The target was an anti-sigma factor antagonist from Hymenobacteraceae, or possibly one domain of it. Its binding site was a largely nonpolar helical surface, bordered by loops and a few polar side chains.

Target sequence: MKTFSVTTDAIGKGVLLRFKGELDASSSVYADNALEETIAASSGFVLIDCSELTYISSAGLGVLLAAFQACNLKEMDLVMVNMQPKIRNVFEILGLDRLIKSAETVEEARQMIAK

The binder was an 85-residue miniprotein that faced this site with its first and fourth helices.

Starting binder sequence: NKEEREKEEKLFMNTVLFFLLDMEGPTEEERKEIIKKMGKAIKRLVYDEISFEEFDREVREIFKKYDQGKTRDMIRLMRLLYENR

The predicted pose of the binder on its target:
Amino acid sequence: MKTFSVTTDAIGKGVLLRFKGELDASSSVYADNALEETIAASSGFVLIDCSELTYISSAGLGVLLAAFQACNLKEMDLVMVNMQPKIRNVFEILGLDRLIKSAETVEEARQMIAK
Amino acid sequence: NKEEREKEEKLFMNTVLFFLLDMEGPTEEERKEIIKKMGKAIKRLVYDEISFEEFDREVREIFKKYDQGKTRDMIRLMRLLYENR
């Protein structure tokens, strides 16, 4: 059975979430809860590893926007990492690349934040 | 300048299309009418003929019969793009 999953790991003073599968209407509540809990419990940064994220719908985009705004409110950095070409293309077409930071690797993301 | 305004028009219309294609409810004819109305509203916003608050009200009116959650998320993205232009 294909399912969406999220795993979390502490990384320095931040958190790394790994998204796997499709972020759509059926998985969006689960993803929203995971992000909400992470952001509420953290004061550092949030990295979202998208290496296994294969699809995002309008509902999924809503989840990411809410997370982005929540991080902004707490003055926390949120960085998308390892986006697959299809997902990156959606971000570029929608102008999300000027709103939400992205990096090719976790190392690159951490360098962006350290600045 | 004109080139930047045309880019912004495209960005906002891309947002509308992304959410509209994923939206259930509108008939094919309703989708065409939505696109037409949104194109006019976007041009007025981008050329500073209306404020974002006026635009927000117009978009909510255009989409009032359809999925309100998607409409809210669409407006949220457009506001963020507008504020960071």

Nothing was measured experimentally: all structures and binding outcomes were computed predictions.

## Mutant 1: position 85

The first edit was arginine 85 to tyrosine, in the binder's terminal loop, where the arginine only grazed target Arg98. Predicted affinity went down, and the starting design was retained. The tyrosine lay against Arg98 and hydrogen-bonded to it, so the contacts did not explain the decline.

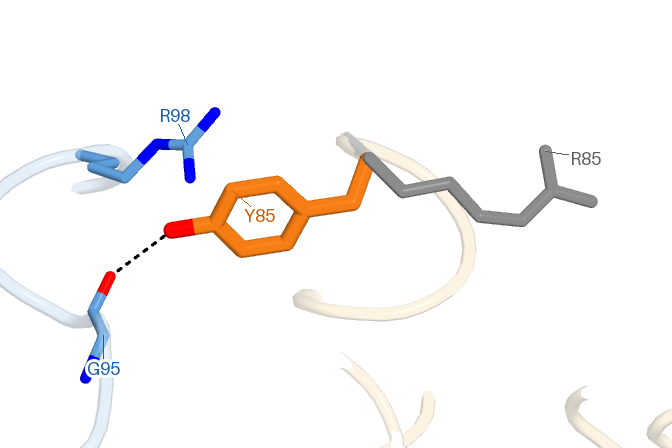
Arginine 85 (gray) to tyrosine (orange), with target Gly95 and Arg98 in blue. Only one of the repeated predictions is pictured each time, with dashes for its possible hydrogen bonds; the text goes by what most predictions agree on, which may be fewer bonds.

## Mutant 2: positions 11 and 18

Leucine 11 to valine was paired with phenylalanine 18 to valine in the first helix. The leucine had rested on target Leu94 and Gly95, while the ring had spanned Ser57, Ser58, Leu61, Val90 and Leu94. Modelled binding was severely impaired. The binder could not be placed reliably on the target. Shrinking both side chains probably removed too much nonpolar surface, although this mutant could not separate their effects.

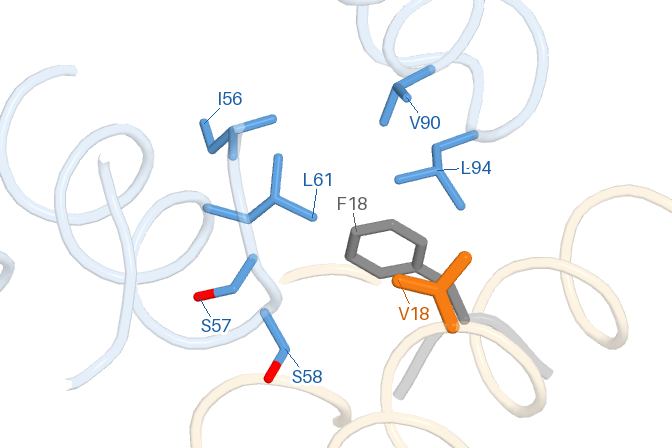
Phenylalanine 18 to valine, with target Ser58, Leu61, Val90 and Leu94.

## Mutant 3: position 81

Leucine 81 to phenylalanine altered a fourth-helix residue that touched target Gly95 and Leu99 and made a backbone hydrogen bond to Arg98. Binding was predicted to be far worse than that of the starting design. The ring reached target Leu94 as well as Gly95 and Leu99, but the hydrogen bond was gone. Its bulk may have held the binder's backbone away from Arg98.

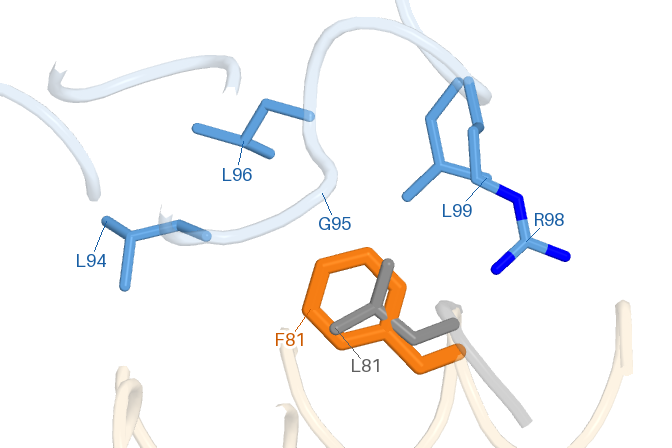
Leucine 81 to phenylalanine, near target Leu94, Gly95, Arg98 and Leu99.

## Mutant 4: position 73

Aspartate 73 to asparagine removed a charge from the fourth helix, where it lay over target Gly62. With this edit in place, the binder was expected to bind about equally well, and the starting design was kept. The asparagine brushed target Gly62 and Leu65, and binder Lys70 lost its hydrogen bond to target Ser58. Neither that bond nor the charge appeared essential.

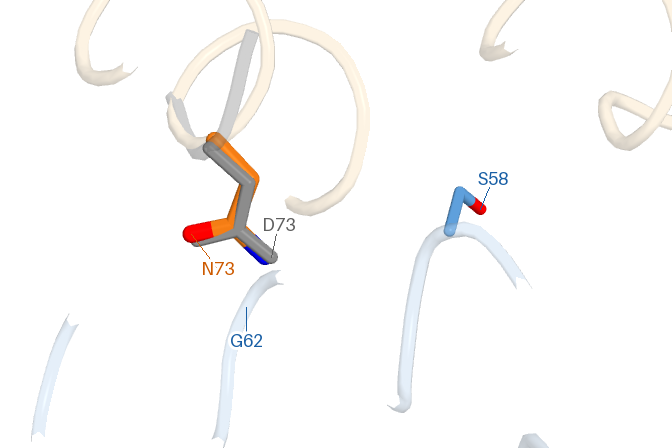
Aspartate 73 to asparagine, beside target Ser58 and Gly62.

## Mutant 5: position 76

Arginine 76 to threonine replaced a fourth-helix side chain that leaned on target Gln69 and hydrogen-bonded to it. Introducing the edit increased predicted affinity, making this the best design so far. Threonine made only faint contact with Gln69, and binder Asp22 stopped packing against target Ser58, so the contacts offered no clear explanation. Possibly a compact, partly nonpolar residue cost less to hold in place than a long, charged one.

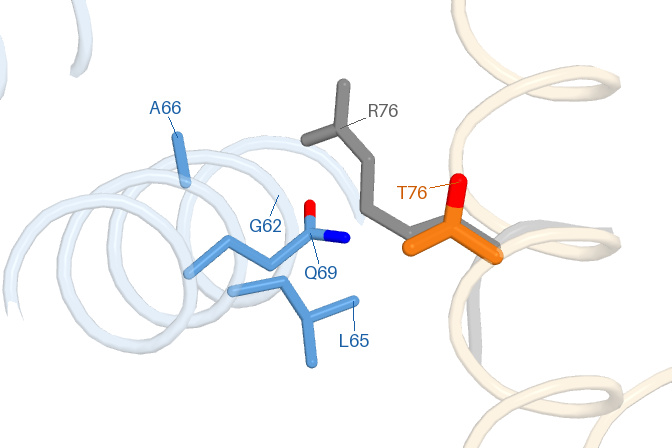
Arginine 76 to threonine, facing target Gly62, Leu65, Ala66 and Gln69.

## Mutant 6: positions 11 and 84

On the new Thr76 background, leucine 11 to tryptophan was combined with asparagine 84 to tryptophan. The leucine had touched target Leu94 and Gly95, and the asparagine, late in the fourth helix, target Leu99. Predicted affinity fell sharply.

Both tryptophans kept those partners and reached target Arg98, Trp84 through a backbone hydrogen bond. However, Arg98 lost its salt bridge with binder Glu8 and its backbone hydrogen bond with binder Leu81, while binder Asn14 no longer rested on target Ile93. Together, the large rings may have crowded out better interactions than they supplied.

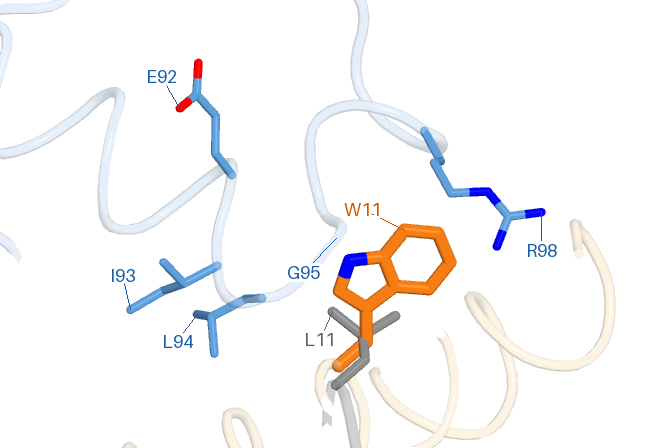
Leucine 11 to tryptophan, with target Ile93, Leu94, Gly95 and Arg98.

## Mutant 7: position 18

Phenylalanine 18 to glutamine put a polar amide in place of the ring covering target Ser57, Ser58, Leu61, Val90 and Leu94. Computed binding was greatly impaired. Glutamine retained only Leu94. Binder Phe19 also lost target Leu61, and binder Leu81 its hydrogen bond to target Arg98. A flexible amide was probably a poor match for this broad, mostly nonpolar patch.

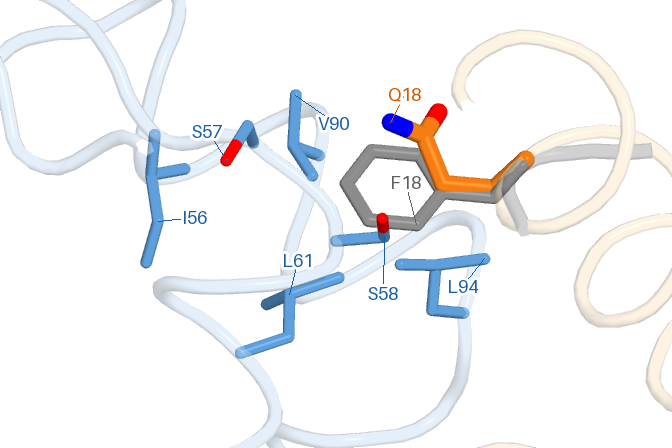
Phenylalanine 18 to glutamine, among target Ser57, Ser58, Leu61, Val90 and Leu94.

## Mutant 8: position 18

Phenylalanine 18 to alanine removed the ring from the same patch, leaving a methyl group. Against the best design so far, predicted binding was far worse. Alanine reached only target Leu94, and binder Leu11 lost touch with target Gly95. Because both polar and nonpolar replacements fared badly, the ring's size and shape were probably what mattered.

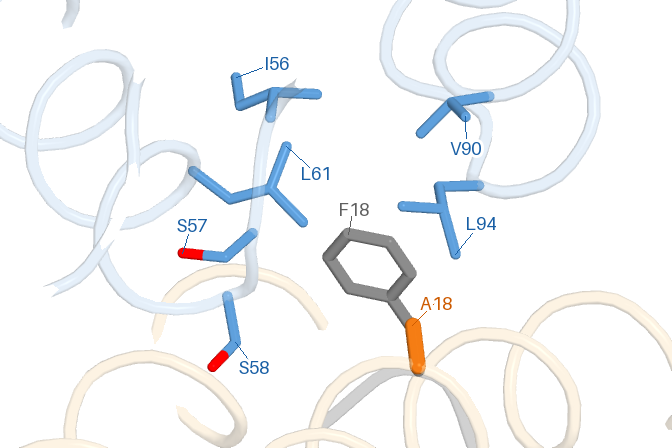
Phenylalanine 18 to alanine, with target Ser58, Leu61, Val90 and Leu94.

## Mutant 9: position 80

Leucine 80 to valine shortened a fourth-helix residue lying against target Phe68 and Leu99. The resulting binder was expected to bind much more weakly. Valine kept Leu99 but not Phe68. The first helix also loosened: binder Glu8 lost its salt bridge, Asn14 its hydrogen bond to the backbone of target Ile93, and Phe19 its contact with target Leu61. Leucine's reach may therefore have helped to seat both helices.

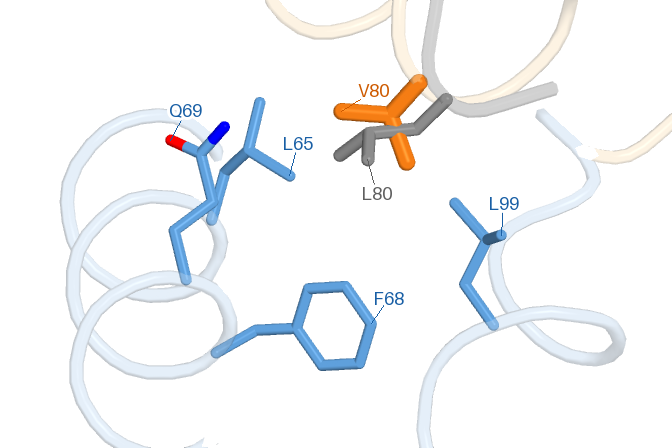
Leucine 80 to valine, near target Leu65, Phe68, Gln69 and Leu99.

## Mutant 10: positions 11 and 81

Leucine 11 to phenylalanine was made together with leucine 81 to alanine. The former leucine had touched target Leu94 and Gly95; the latter had touched Gly95, Arg98 and Leu99, with a backbone hydrogen bond to Arg98. Introducing the pair greatly decreased predicted affinity.

Phenylalanine gained no partners, and alanine merely skimmed Leu99. The salt bridge of binder Glu8 and the hydrogen bond of binder Asn14 also disappeared. A gap at position 81 was a plausible cause, but the added ring could have contributed.

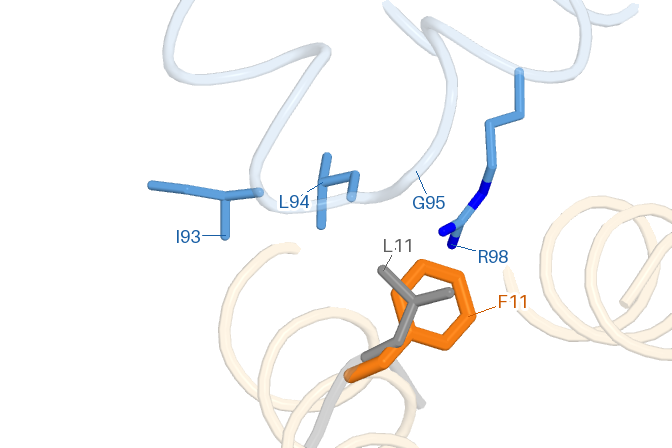
Leucine 11 to phenylalanine, beside target Ile93, Leu94, Gly95 and Arg98.

## Mutant 11: position 11

Leucine 11 to valine was next made alone, at the contact with target Leu94 and Gly95. Predicted affinity went down. Valine only brushed target Ile93, Leu94 and Gly95, suggesting that it was too short to fit snugly. The penalty was milder than in mutant 2, consistent with an additional cost there from removing binder Phe18.

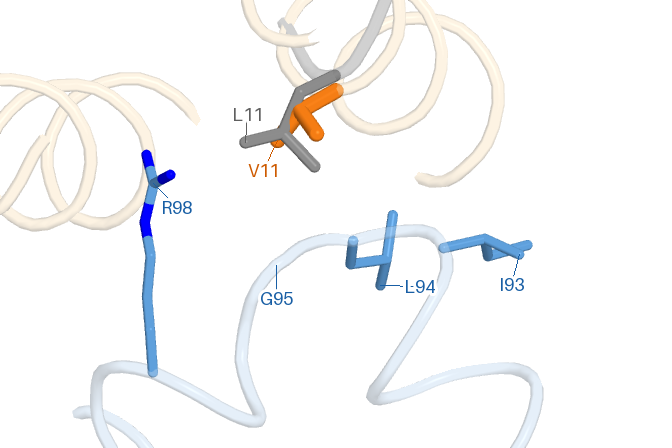
Leucine 11 to valine, beside target Ile93, Leu94, Gly95 and Arg98.

## Mutant 12: position 76

Threonine 76 to histidine enlarged a residue in light contact with target Gln69. Modelled binding was strongly impaired. Despite its size, histidine made only glancing contacts with target Leu65 and Gln69. Its rigid, polar ring may have been partly shielded from water without gaining a compensating interaction.

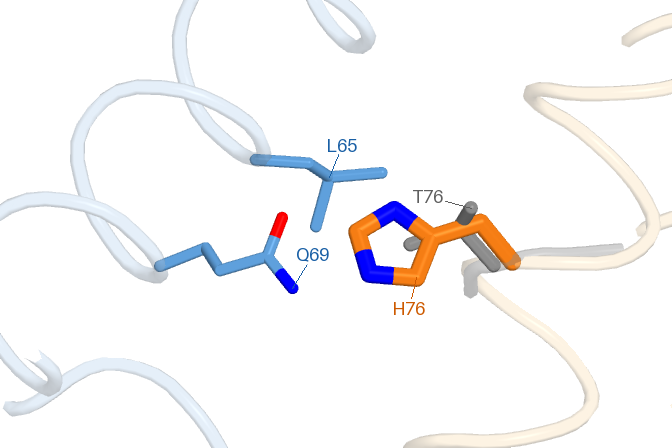
Threonine 76 to histidine, facing target Leu65 and Gln69.

## Mutant 13: position 76

Threonine 76 to serine kept the hydroxyl but removed a methyl group from the residue grazing target Gln69. Binding was predicted to be far worse than for the best design so far. Serine had no lasting contact with the target, and binder Leu11 lost target Gly95. Taken with the arginine and histidine results, this suggested a preference for uncharged, aliphatic surface here.

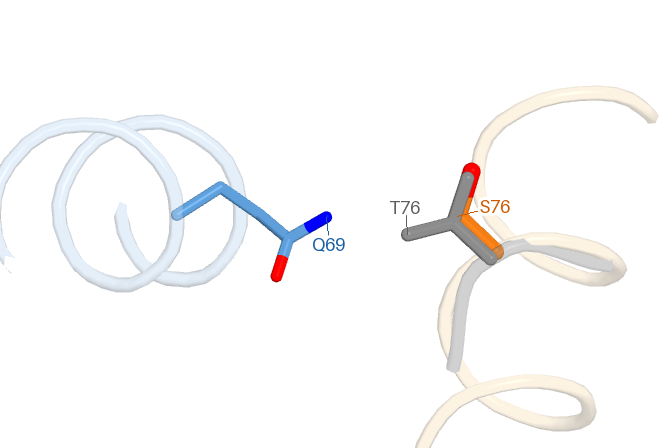
Threonine 76 to serine, opposite target Gln69.

## Mutant 14: position 22

Aspartate 22 to lysine reversed the charge of a first-helix residue hydrogen-bonded to target Ser58. With lysine in place, the binder was expected to bind far less well. No dependable bound arrangement emerged, leaving the new contacts unknown. Ser58 lay at the start of a target helix, where exposed backbone amides generally favor a negatively charged acceptor, a role that lysine could not fill.

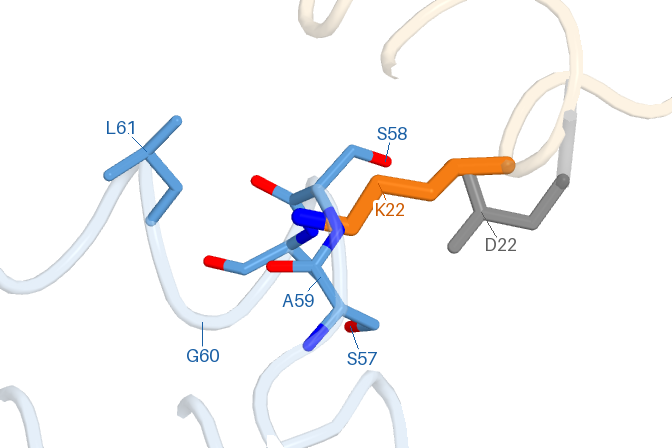
Aspartate 22 to lysine, overlaid on the earlier design's pose, near target Ser57, Ser58 and Ala59.

## Mutant 15: positions 77 and 84

Leucine 77 to tyrosine and asparagine 84 to tyrosine replaced fourth-helix residues touching target Leu65 and Leu99, respectively. Introducing both decreased computed affinity substantially.

Binder Tyr77 added target Leu61, Leu94, Leu96 and Leu99 and hydrogen-bonded to the Leu94 backbone. Binder Tyr84 added target Phe68 and Arg98 and a hydrogen bond to Asn72. Meanwhile, binder Leu80 shifted from target Phe68 to Gln69, and binder Asp73 left target Gly62. The rings may have wedged the helix out of position, although neither was tested alone.

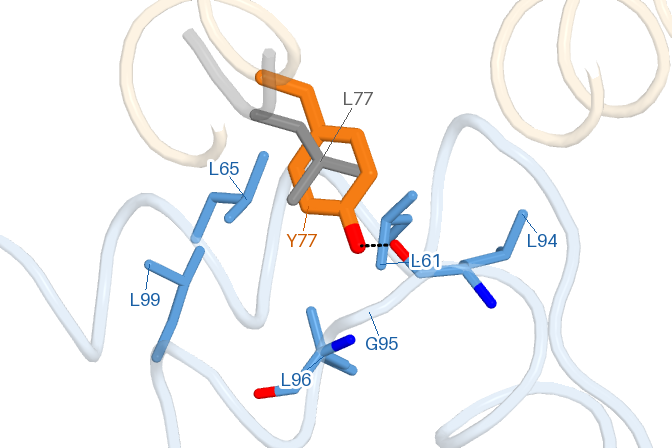
Leucine 77 to tyrosine, among target Leu61, Leu65, Leu94, Leu96 and Leu99.

## Mutant 16: positions 21 and 76

Leucine 21 to lysine was paired with threonine 76 to leucine. The leucine, in the first helix, had no persistent target contact, and the threonine just reached target Gln69. Predicted affinity went up, and both edits entered the best design so far.

Binder Lys21 also stayed clear of the target, whereas Leu76 settled against Gln69 and binder Asp22 regained its packing against target Ser58. Leucine's aliphatic surface and its preference for helices offered a likely explanation, but a contribution from the lysine could not be excluded.

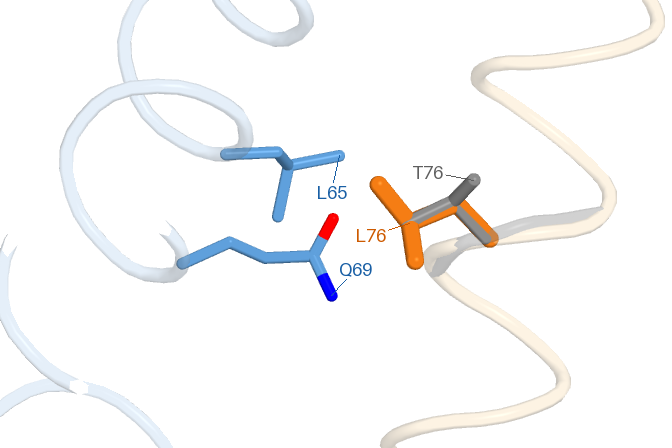
Threonine 76 to leucine, facing target Leu65 and Gln69.

## Mutant 17: position 15

Threonine 15 to valine exchanged a hydroxyl for a methyl group where the first helix lightly touched target Leu94. Modelled binding improved, and the edit was carried forward. The contact with Leu94 remained light; binder Asn84 gained target Arg98, while binder Leu11 lost target Gly95. These shifts did not clearly explain the gain, but valine may have suited the nonpolar surroundings better while preserving threonine's shape.

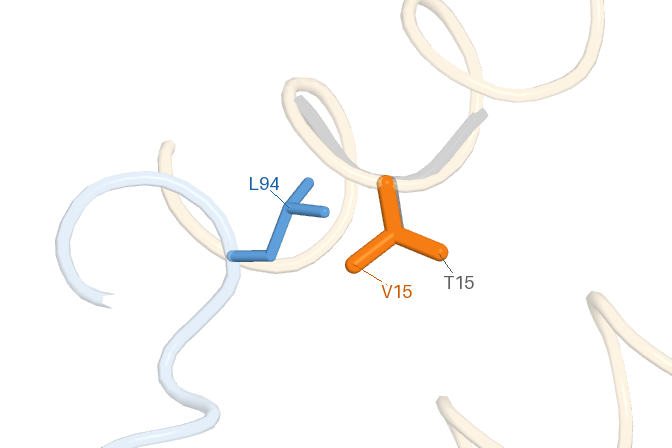
Threonine 15 to valine, next to target Leu94.

## Mutant 18: positions 22 and 80

Aspartate 22 to tyrosine was combined with leucine 80 to valine. The aspartate had hydrogen-bonded to both the backbone and side chain of target Ser58, and the leucine had touched target Phe68 and Leu99. Compared with the best design so far, predicted binding was far worse.

Tyrosine lay across target Tyr55, Ser57 and Ser58 but hydrogen-bonded only to Tyr55, and valine again missed Phe68. Binder Lys70 lost its bond to Ser58, while binder Asp73 and Asn84 lost target Gly62 and Arg98, respectively. Since the valine edit had been very costly alone, the tyrosine's share remained uncertain.

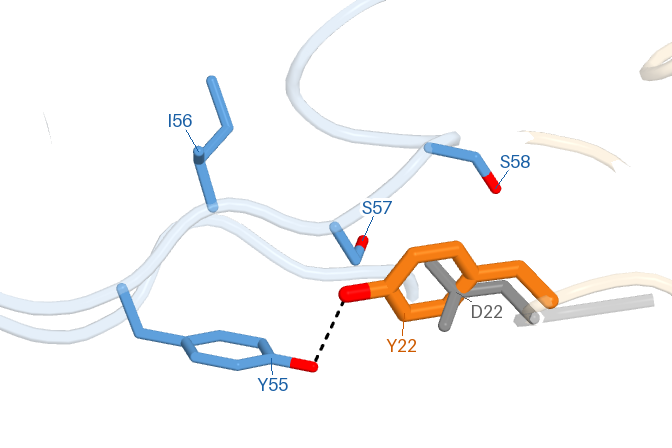
Aspartate 22 to tyrosine, along target Tyr55, Ile56, Ser57 and Ser58.

## Mutant 19: position 81

Leucine 81 to isoleucine moved the branch point of the residue that touched target Gly95 and Leu99 and made a backbone hydrogen bond to Arg98. The binder was expected to bind more weakly, and the edit was not kept. Isoleucine only skimmed target Leu94 and Leu99, without the hydrogen bond. Binder Leu77 gained target Leu96, but binder Asn84 lost Arg98. As the two side chains were equal in size, shape was the likely cause.

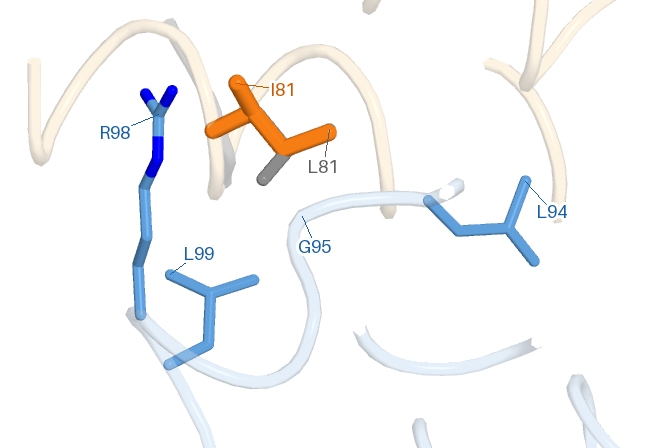
Leucine 81 to isoleucine, near target Leu94, Gly95, Arg98 and Leu99.

## The resulting design

Mutant 17 was the best overall, with a confidently modelled interface and far better predicted binding than the start. Its net edits were threonine 15 to valine, leucine 21 to lysine and arginine 76 to leucine.

Final binder sequence: NKEEREKEEKLFMNVVLFFLKDMEGPTEEERKEIIKKMGKAIKRLVYDEISFEEFDREVREIFKKYDQGKTRDMILLMRLLYENR

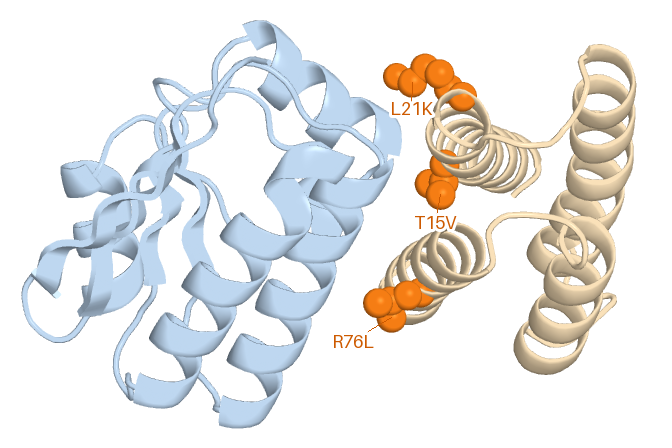
The final complex, with the target pale blue, the binder pale orange and side chains that differ from the start as orange spheres.

The predictions favored a closely fitted nonpolar center. On the binder's first helix, this meant an aromatic Phe18 over target Leu61, Val90 and Leu94, with Leu11 against Leu94 and a small nonpolar Val15 nearby. On the fourth, it meant Leu80 reaching target Phe68 and Leu99, Leu81 fitting against target Gly95 and Leu99, and an uncharged residue with aliphatic surface at position 76, opposite target Gln69.

Around that center, the favored models kept a short hydrogen-bond acceptor, binder Asp22, at target Ser58, together with the links from binder Glu8 and Leu81 to target Arg98 and from binder Asn14 to target Ile93. The predictions disfavored shortening the central side chains, reshaping Leu81, placing lysine at position 22, and using arginine, histidine or serine at position 76. They also disfavored the paired tryptophans and paired tyrosines, whose added contacts came at the expense of existing ones.